Mutational analysis of a nanobody against a Hyellaceae response regulator

The target is a two-component system response regulator from Hyellaceae, possibly a single domain of it: MKNLLIVEDSFIDLNNFIPLFLRKGFNVLITRSGAEALRIIENSPPDIILLDVILPDISGFNVCQRLKQKAATKNIPVVICSIRKSEIEQFWGLKIGANAYLTKPVGQENLVNTIDRLVA

The starting binder is a nanobody (VHH): DVQLVESGGGSVQAGGSLRLSCAASGKSLSRYIVGWFRQAPGKEREGVAAGPGFSGIAYYADSVKGRFTVSLDNAENTVYLQMNSLKPEDTALYYCAAVRVGDPFDFSPDDDEYWGQGTQVTVSS

The two are predicted to dock like this:
Amino acid sequence: MKNLLIVEDSFIDLNNFIPLFLRKGFNVLITRSGAEALRIIENSPPDIILLDVILPDISGFNVCQRLKQKAATKNIPVVICSIRKSEIEQFWGLKIGANAYLTKPVGQENLVNTIDRLVA
Amino acid sequence: DVQLVESGGGSVQAGGSLRLSCAASGKSLSRYIVGWFRQAPGKEREGVAAGPGFSGIAYYADSVKGRFTVSLDNAENTVYLQMNSLKPEDTALYYCAAVRVGDPFDFSPDDDEYWGQGTQVTVSS
């Protein structure tokens, strides 16, 4: 069983993501803030992270960058999934170390396939 | 609003150097992620370099790492792309682009994304 951490402030998106990944057999953990995400990850590293850029406290780009700069967490796959869709932001997200960048609205099959590929 | 104007393109022999400039008017680029992109004929536009953004670190496509360097001159509100050891495959129309990425508490979901019109770089073998 794989541990998926979802870092997402949107209740609508959480309501879509949580049942989807429970049905796929993930153990799903959620947090709605970047600072809490960093604390959770350092204490109990997940197998993969689904991360929104827009969070109430710090940018998901900052979360991803911090994780990828630390030896203990840099190898955890990070999938960014956000309404932030500019070519600059997609390039930036991948270059700071995100393993995939998906823009909302995202299809459920595309999201699941991306996560399955990276956690396998 | 921000207007971006690229300059510094031209023709150069392989192994040569060019410096592209992206001058911004309107707002300070210090609160923006600035990126350089290129598009060769018949190909999709690809990212070349970005930053230095709010982290102070610049990032590069693997194909240009070690040869290209970005810098920001806040006083001139201008971003530079220094291109060294140019190869024929670097031939493309080069664009600078900027998007505002602010403090999460000041963040607007309606993003300002700006693009220059591009400057041509041609590298002959």

The site centres on a helical stretch of the target bearing Glu87, Ile88, Glu89, Phe91, Trp92, Lys95 and Ile96. Binder Ile33, Phe37, Ala50, Phe54, Tyr59 and Val99 cover its hydrophobic side chains, while binder Arg45, Asp62 and Asp111 form salt bridges with target Glu87, Lys95 and the loop residue Arg84, respectively. Numbering is sequential along each chain and follows no antibody scheme.

All structures and binding outcomes here are predictions, untested by experiment. Each design is made from, and compared with, the best so far, called the parent.

1. Modelling suggests that, with P104I and F107L, the binder roughly retains its affinity. Binder residue 104 exchanges target Asp57 and Ile58 for Ile54, which the new Leu107 also reaches. The gains and losses may cancel, and the parent is kept.

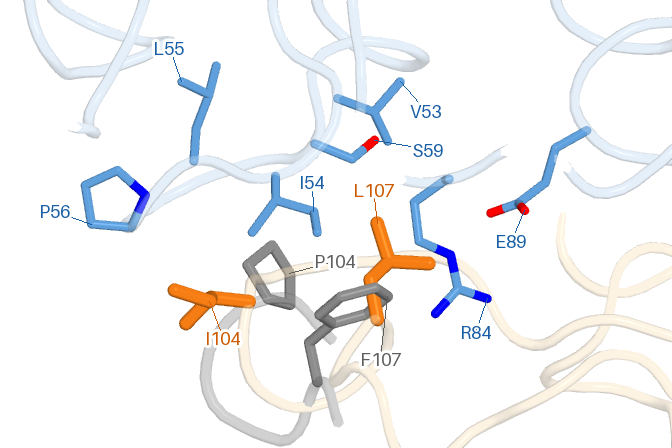
P104I and F107L near target Ile54 and Pro56, with old side chains gray, new ones orange and target residues blue. Dashes in these pictures mark polar contacts in a single prediction; a bond that most other predictions lack is treated as absent in the text.

2. When it comes to A50W and R100Y, predicted binding gets much worse. In the parent, Ala50 lies against target Phe91 and Trp92, and the Arg100 backbone hydrogen-bonds to target Arg84. The design cannot be placed reliably, perhaps because tryptophan overfills the space available to alanine.

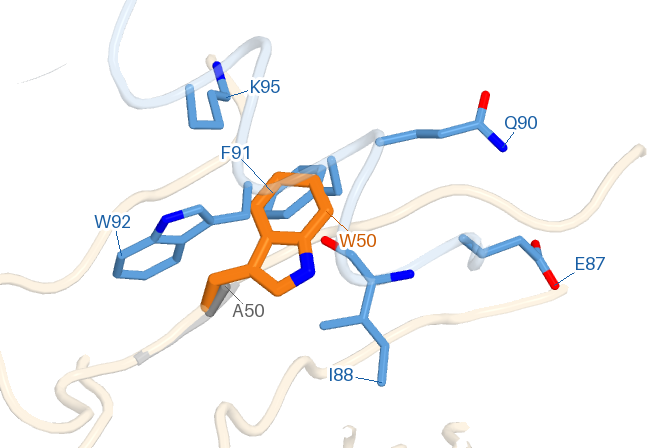
A50W overlaid on the parent's pose, near target Ile88, Phe91 and Trp92.

3. What I33V and E113Q produce is weaker predicted binding. The parent's Ile33 contacts target Ile88 and Trp92, and its Glu113 contacts target Ser86. Shortening residue 33 may loosen hydrophobic packing, but no dependable structure emerges and either mutation could be responsible.

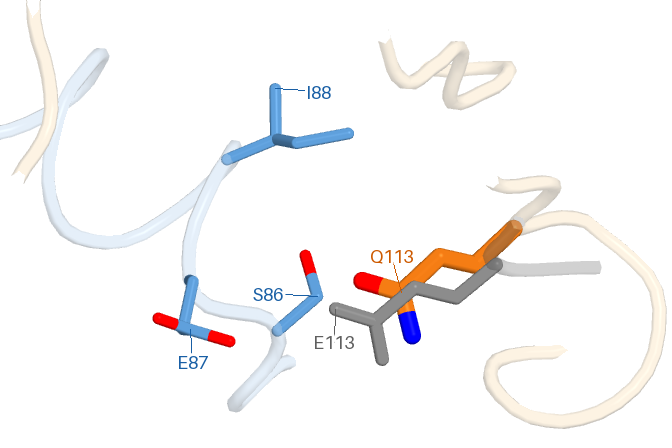
E113Q beside target Ser86, Glu87 and Ile88.

4. Versus the parent, the F105L, F107I and D111E design is predicted to bind about equally well. Binder positions 105 and 107 have no persistent contact before or after. The salt bridge to target Arg84 passes from binder residue 111 to its neighbour Asp112, which may compensate. The mutations are not kept.

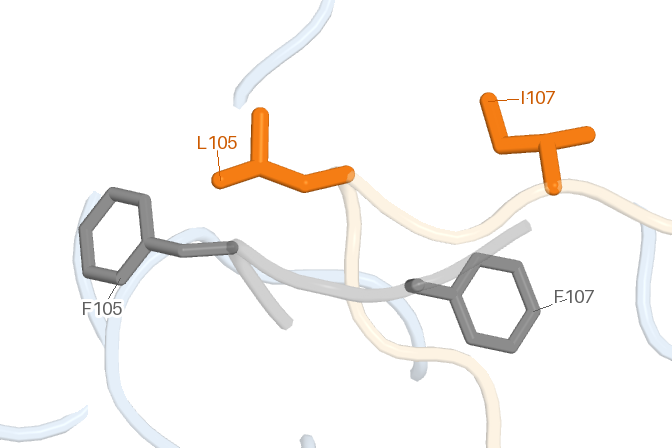
F107I and F105L, with the parent overlaid on the new pose and no target residue close enough to draw.

5. A mutation is made in CDR2: Y59R. The computed outcome is an improvement, and this design becomes the parent. Binder Arg59 gives up tyrosine's contacts with target Gln65 and Ile96, stays against Trp92 and Lys95, and hydrogen-bonds to the Lys95 backbone. Binder Tyr60 loses its bond to Lys95, while binder Ile57 reaches target Gln65 and Trp92. Arginine may suit this spot because its long chain can pack while its tip donates a hydrogen bond.

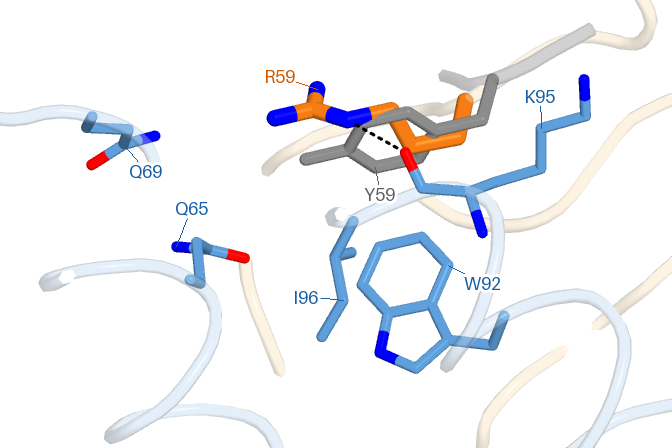
Y59R among target Gln65, Trp92, Lys95 and Ile96.

6. Modelling suggests that, with I33L, P52L and P109D, the binder gains affinity, so all three are carried forward. In CDR1, Leu33 keeps target Ile88 and Trp92 and trades Phe61 for Glu89. In CDR2, Leu52 meets target Trp92, where proline had no lasting contact. Binder Asp109 makes no stable contact, and binder Arg59 loses its hydrogen bond as Glu113 gains one to the backbone of target Glu87. Fuller burial of Trp92 is a plausible cause, though no mutation is tested alone.

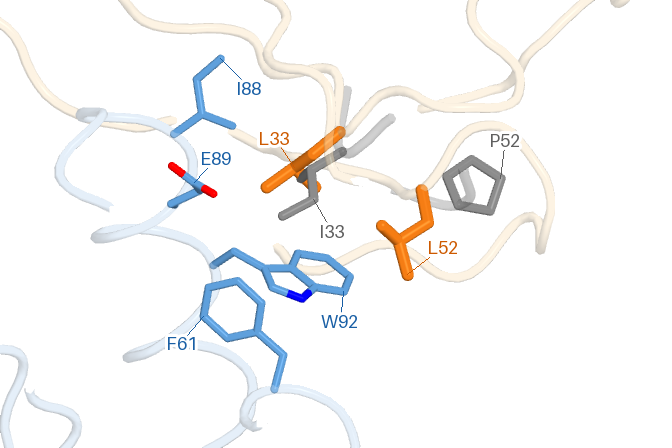
I33L and P52L near target Phe61, Ile88, Glu89 and Trp92.

7. With L33H, G35L and A50S, predicted binding gets much worse. In the parent, these positions face target Ile88, Phe91 or Trp92, with Gly35 only grazing Ile88. No convincing complex is found; added polarity and bulk presumably fit this hydrophobic surface poorly.

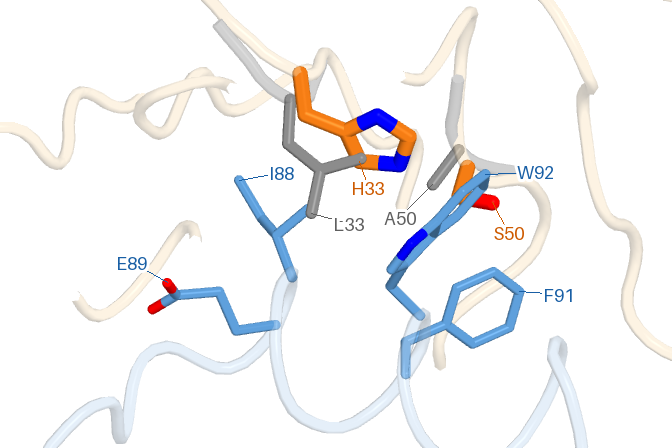
L33H and A50S overlaid on the parent's pose, near target Ile88, Phe91 and Trp92.

8. L52P, R59Y and F105Y together produce weaker modelled binding. Binder Tyr59 recovers its hydrogen bond to target Gln65, and Tyr105 meets target Pro56 as phenylalanine did. However, binder residues 52 and 57 both leave target Trp92, again suggesting that covering this ring matters.

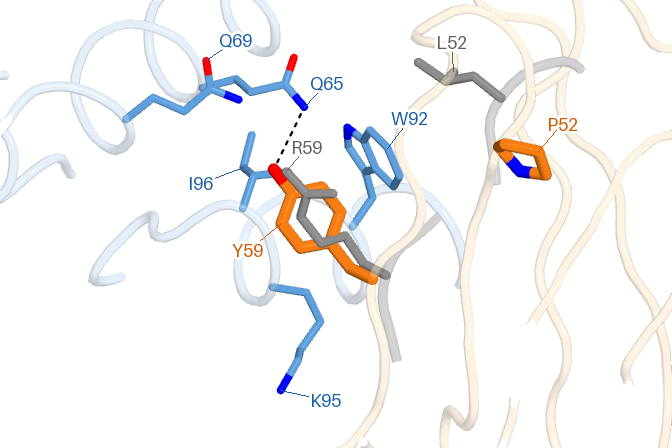
R59Y and L52P near target Gln65, Trp92 and Lys95.

9. Versus the parent, the A50W and E113L design is predicted to be a far weaker binder. It has no well-defined placement. Tryptophan may again crowd target Phe91 and Trp92. Leucine removes the like-charge pairing of binder Glu113 with target Glu87, but its side chain cannot hydrogen-bond to that residue's backbone.

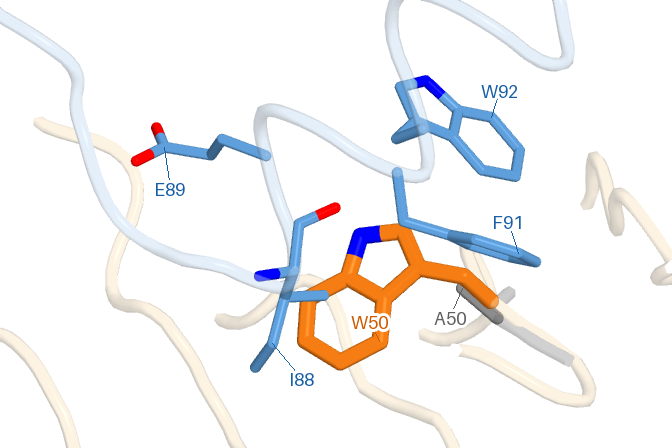
A50W overlaid on the parent's pose, beside target Ile88, Glu89, Phe91 and Trp92.

10. Three mutations are made: A50M, P104D and F107Y. The predicted outcome is a decline. Binder Met50 adds target Ile88 to alanine's contacts, but in CDR3, residue 104 releases target Asp57 and Ile58, and residue 107 releases Val53 and Arg84. Binder Glu113 also loses its hydrogen bond. The more polar loop may pack less well, although methionine's bulk could contribute.

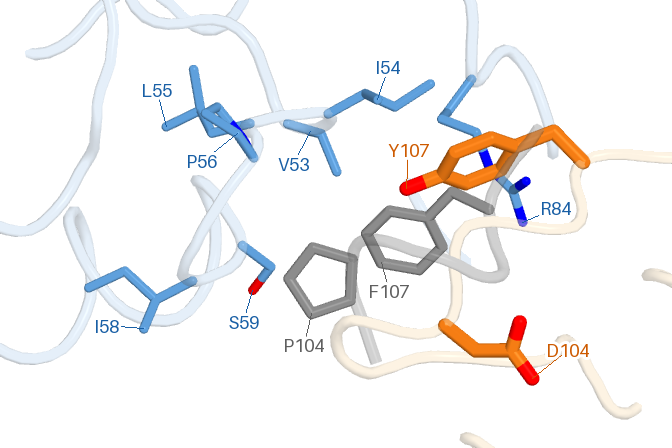
F107Y and P104D near target Val53, Ile54, Ile58 and Arg84.

11. Modelling suggests that, upon G35S, the binder loses affinity. Serine, like glycine, only brushes target Ile88, yet binder Glu113 loses both its contact with target Ser86 and its bond to the Glu87 backbone. Even a small side chain here may shift how the binder sits.

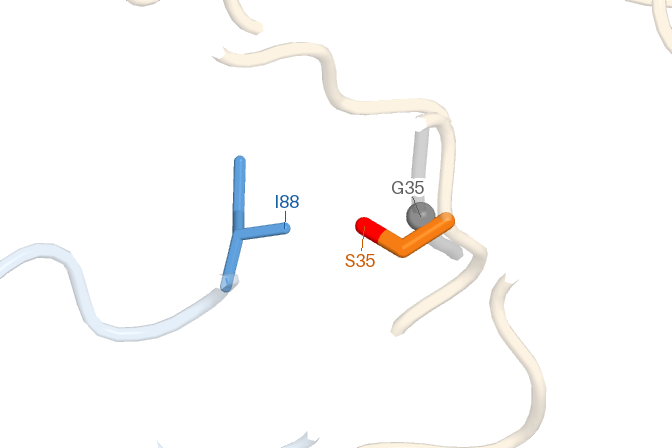
G35S beside target Ile88.

12. When it comes to G102S, predicted binding gets better, and the design becomes the parent. Glycine at this CDR3 position has no stable contact, whereas serine lightly touches target Val53, Ile54, Ser59 and Arg84. Binder Phe105 meanwhile leaves target Pro56. These contacts hardly explain the gain; serine may restrain the loop.

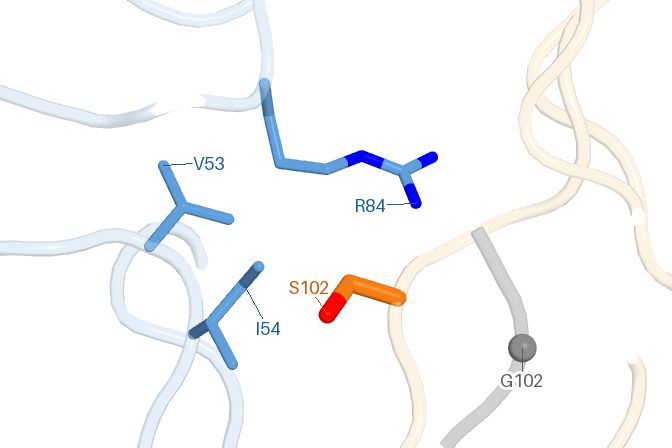
G102S near target Val53, Ile54 and Arg84, with the parent overlaid on the new pose.

13. What L33V, L52M and D111R produce is much weaker predicted binding. Binder Val33 no longer reaches target Glu89, and Met52 only skims target Trp92. Binder residue 111 loses its faint contact with target Arg84, possibly through repulsion. Binder Glu113 also loses its bonds to the backbone of target Glu87 and Ile88, so several losses may add up.

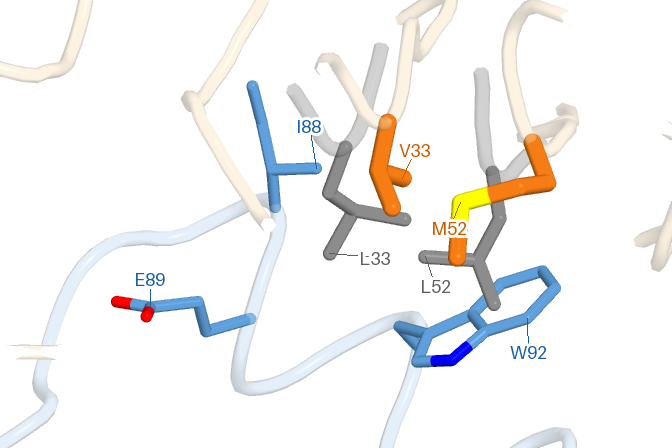
L33V and L52M near target Ile88, Glu89 and Trp92.

14. Versus the parent, the R100E and D106T design is predicted to be the stronger binder, and replaces it. Binder residue 100 keeps its backbone hydrogen bond to target Arg84, and residue 106 still makes no lasting contact. Elsewhere in CDR3, Asp103 gains hydrogen bonds to target Asn62 and the Ser59 backbone, and Phe105 settles against target Val53. The mutations may reposition the loop, and glutamate may be more compatible with the positive Arg84.

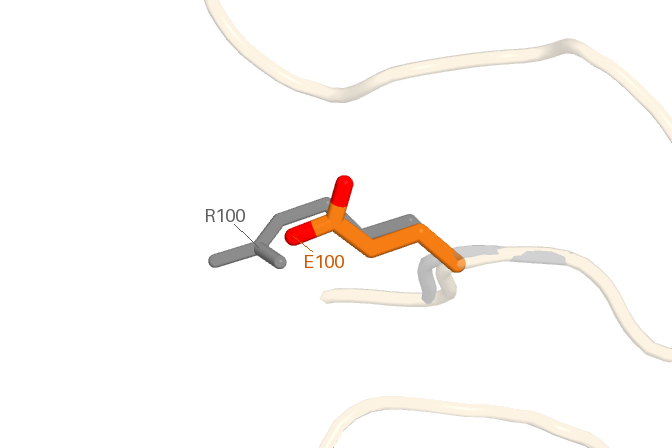
R100E, with no target residue close enough to draw.

15. A mutation is made in CDR3: D109I. The computed outcome is a decline. A marginal contact with target Arg84 gives way to marginal ones with target Ile54 and Ile83, while binder Pro104 and Phe105 lose target Pro56 and Val53, respectively. Isoleucine appears to disturb the loop while burying little itself.

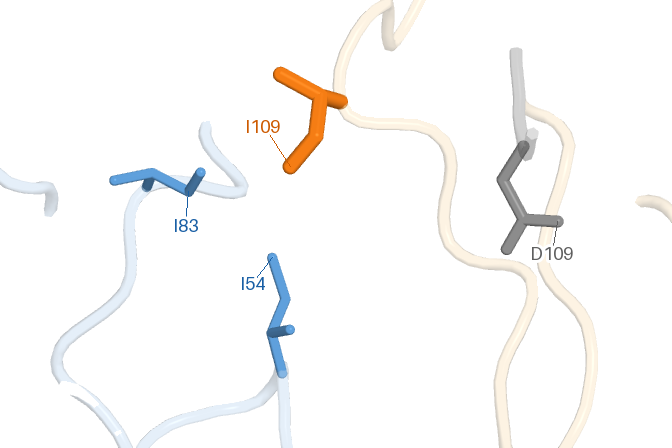
D109I near target Ile54 and Ile83, with the parent overlaid on the new pose.

16. Modelling suggests that, with L52F and S102N, the binder loses a great deal of affinity. Binder Phe52 still meets target Trp92, but binder Ala50 no longer does. Binder residue 102 loses its light touch on target Ser59, and the adjacent Asp103 loses both hydrogen bonds. Either larger side chain may displace its neighbours.

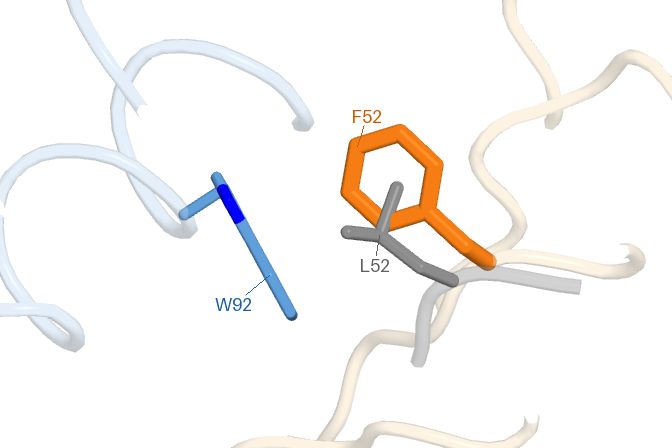
L52F beside target Trp92.

17. With A58S, predicted binding stays about where it was, and the parent is kept. Both side chains at this CDR2 position merely graze target Trp92, so the hydroxyl seems to make little difference.

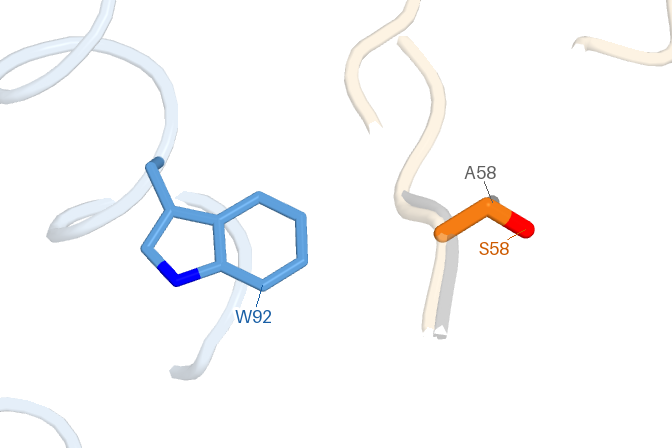
A58S beside target Trp92.

18. L33Y produces weaker predicted binding. Tyrosine keeps target Glu89 and Trp92 but exchanges Ile88 for Phe61. Despite some new contacts in CDR3, binder Ala50 parts from target Ile88 and Trp92, and binder Asp103 loses its bond to target Ser59. The ring may prop the surfaces apart.

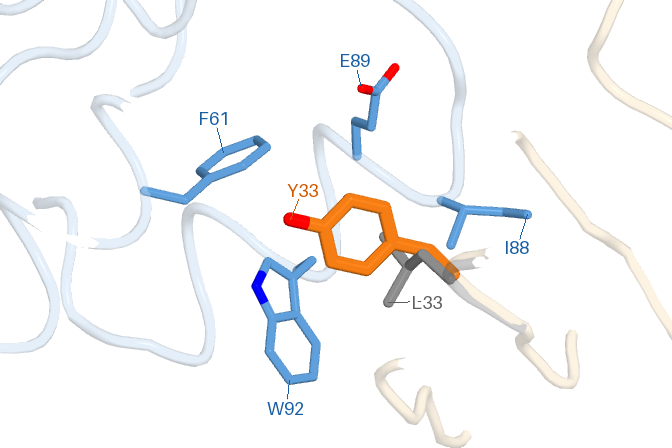
L33Y among target Phe61, Ile88, Glu89 and Trp92.

The best overall is design 14, which carries I33L, P52L, Y59R, R100E, G102S, D106T and P109D. Its interface is modelled with confidence, and it is predicted to bind far better than the starting nanobody.

Its sequence is: DVQLVESGGGSVQAGGSLRLSCAASGKSLSRYLVGWFRQAPGKEREGVAAGLGFSGIARYADSVKGRFTVSLDNAENTVYLQMNSLKPEDTALYYCAAVEVSDPFTFSDDDDEYWGQGTQVTVSS

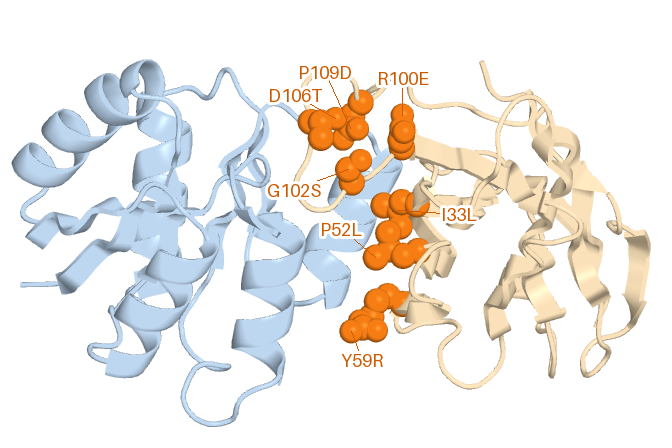
The final complex, with the target pale blue, the binder pale orange and side chains that differ from the start as orange spheres.

Against this target, the predictions favour a close-fitting aliphatic surface over Ile88, Phe91 and Trp92, supplied by binder Leu33, Ala50, Leu52, Ile57 and Val99. Around it, binder position 59 does better as arginine than as tyrosine, and the charged Arg45 and Asp62 pair with target Glu87 and Lys95. Binder Glu113 hydrogen-bonds to the backbone of target Glu87 and Ile88 despite the like charge nearby. In CDR3, the favoured arrangement has a small serine at 102, Asp103 bonded to target Ser59 and Asn62, and Pro104 and Phe105 laid against the target segment from Val53 to Phe61.

Single mutations argue against tyrosine at binder position 33, serine in place of Gly35, and isoleucine in place of Asp109. The predictions also disfavour valine or histidine at 33, bulk or polarity at 50, asparagine at 102, and the replacements tried for Leu52 and Glu113, though that evidence comes only from combined mutations.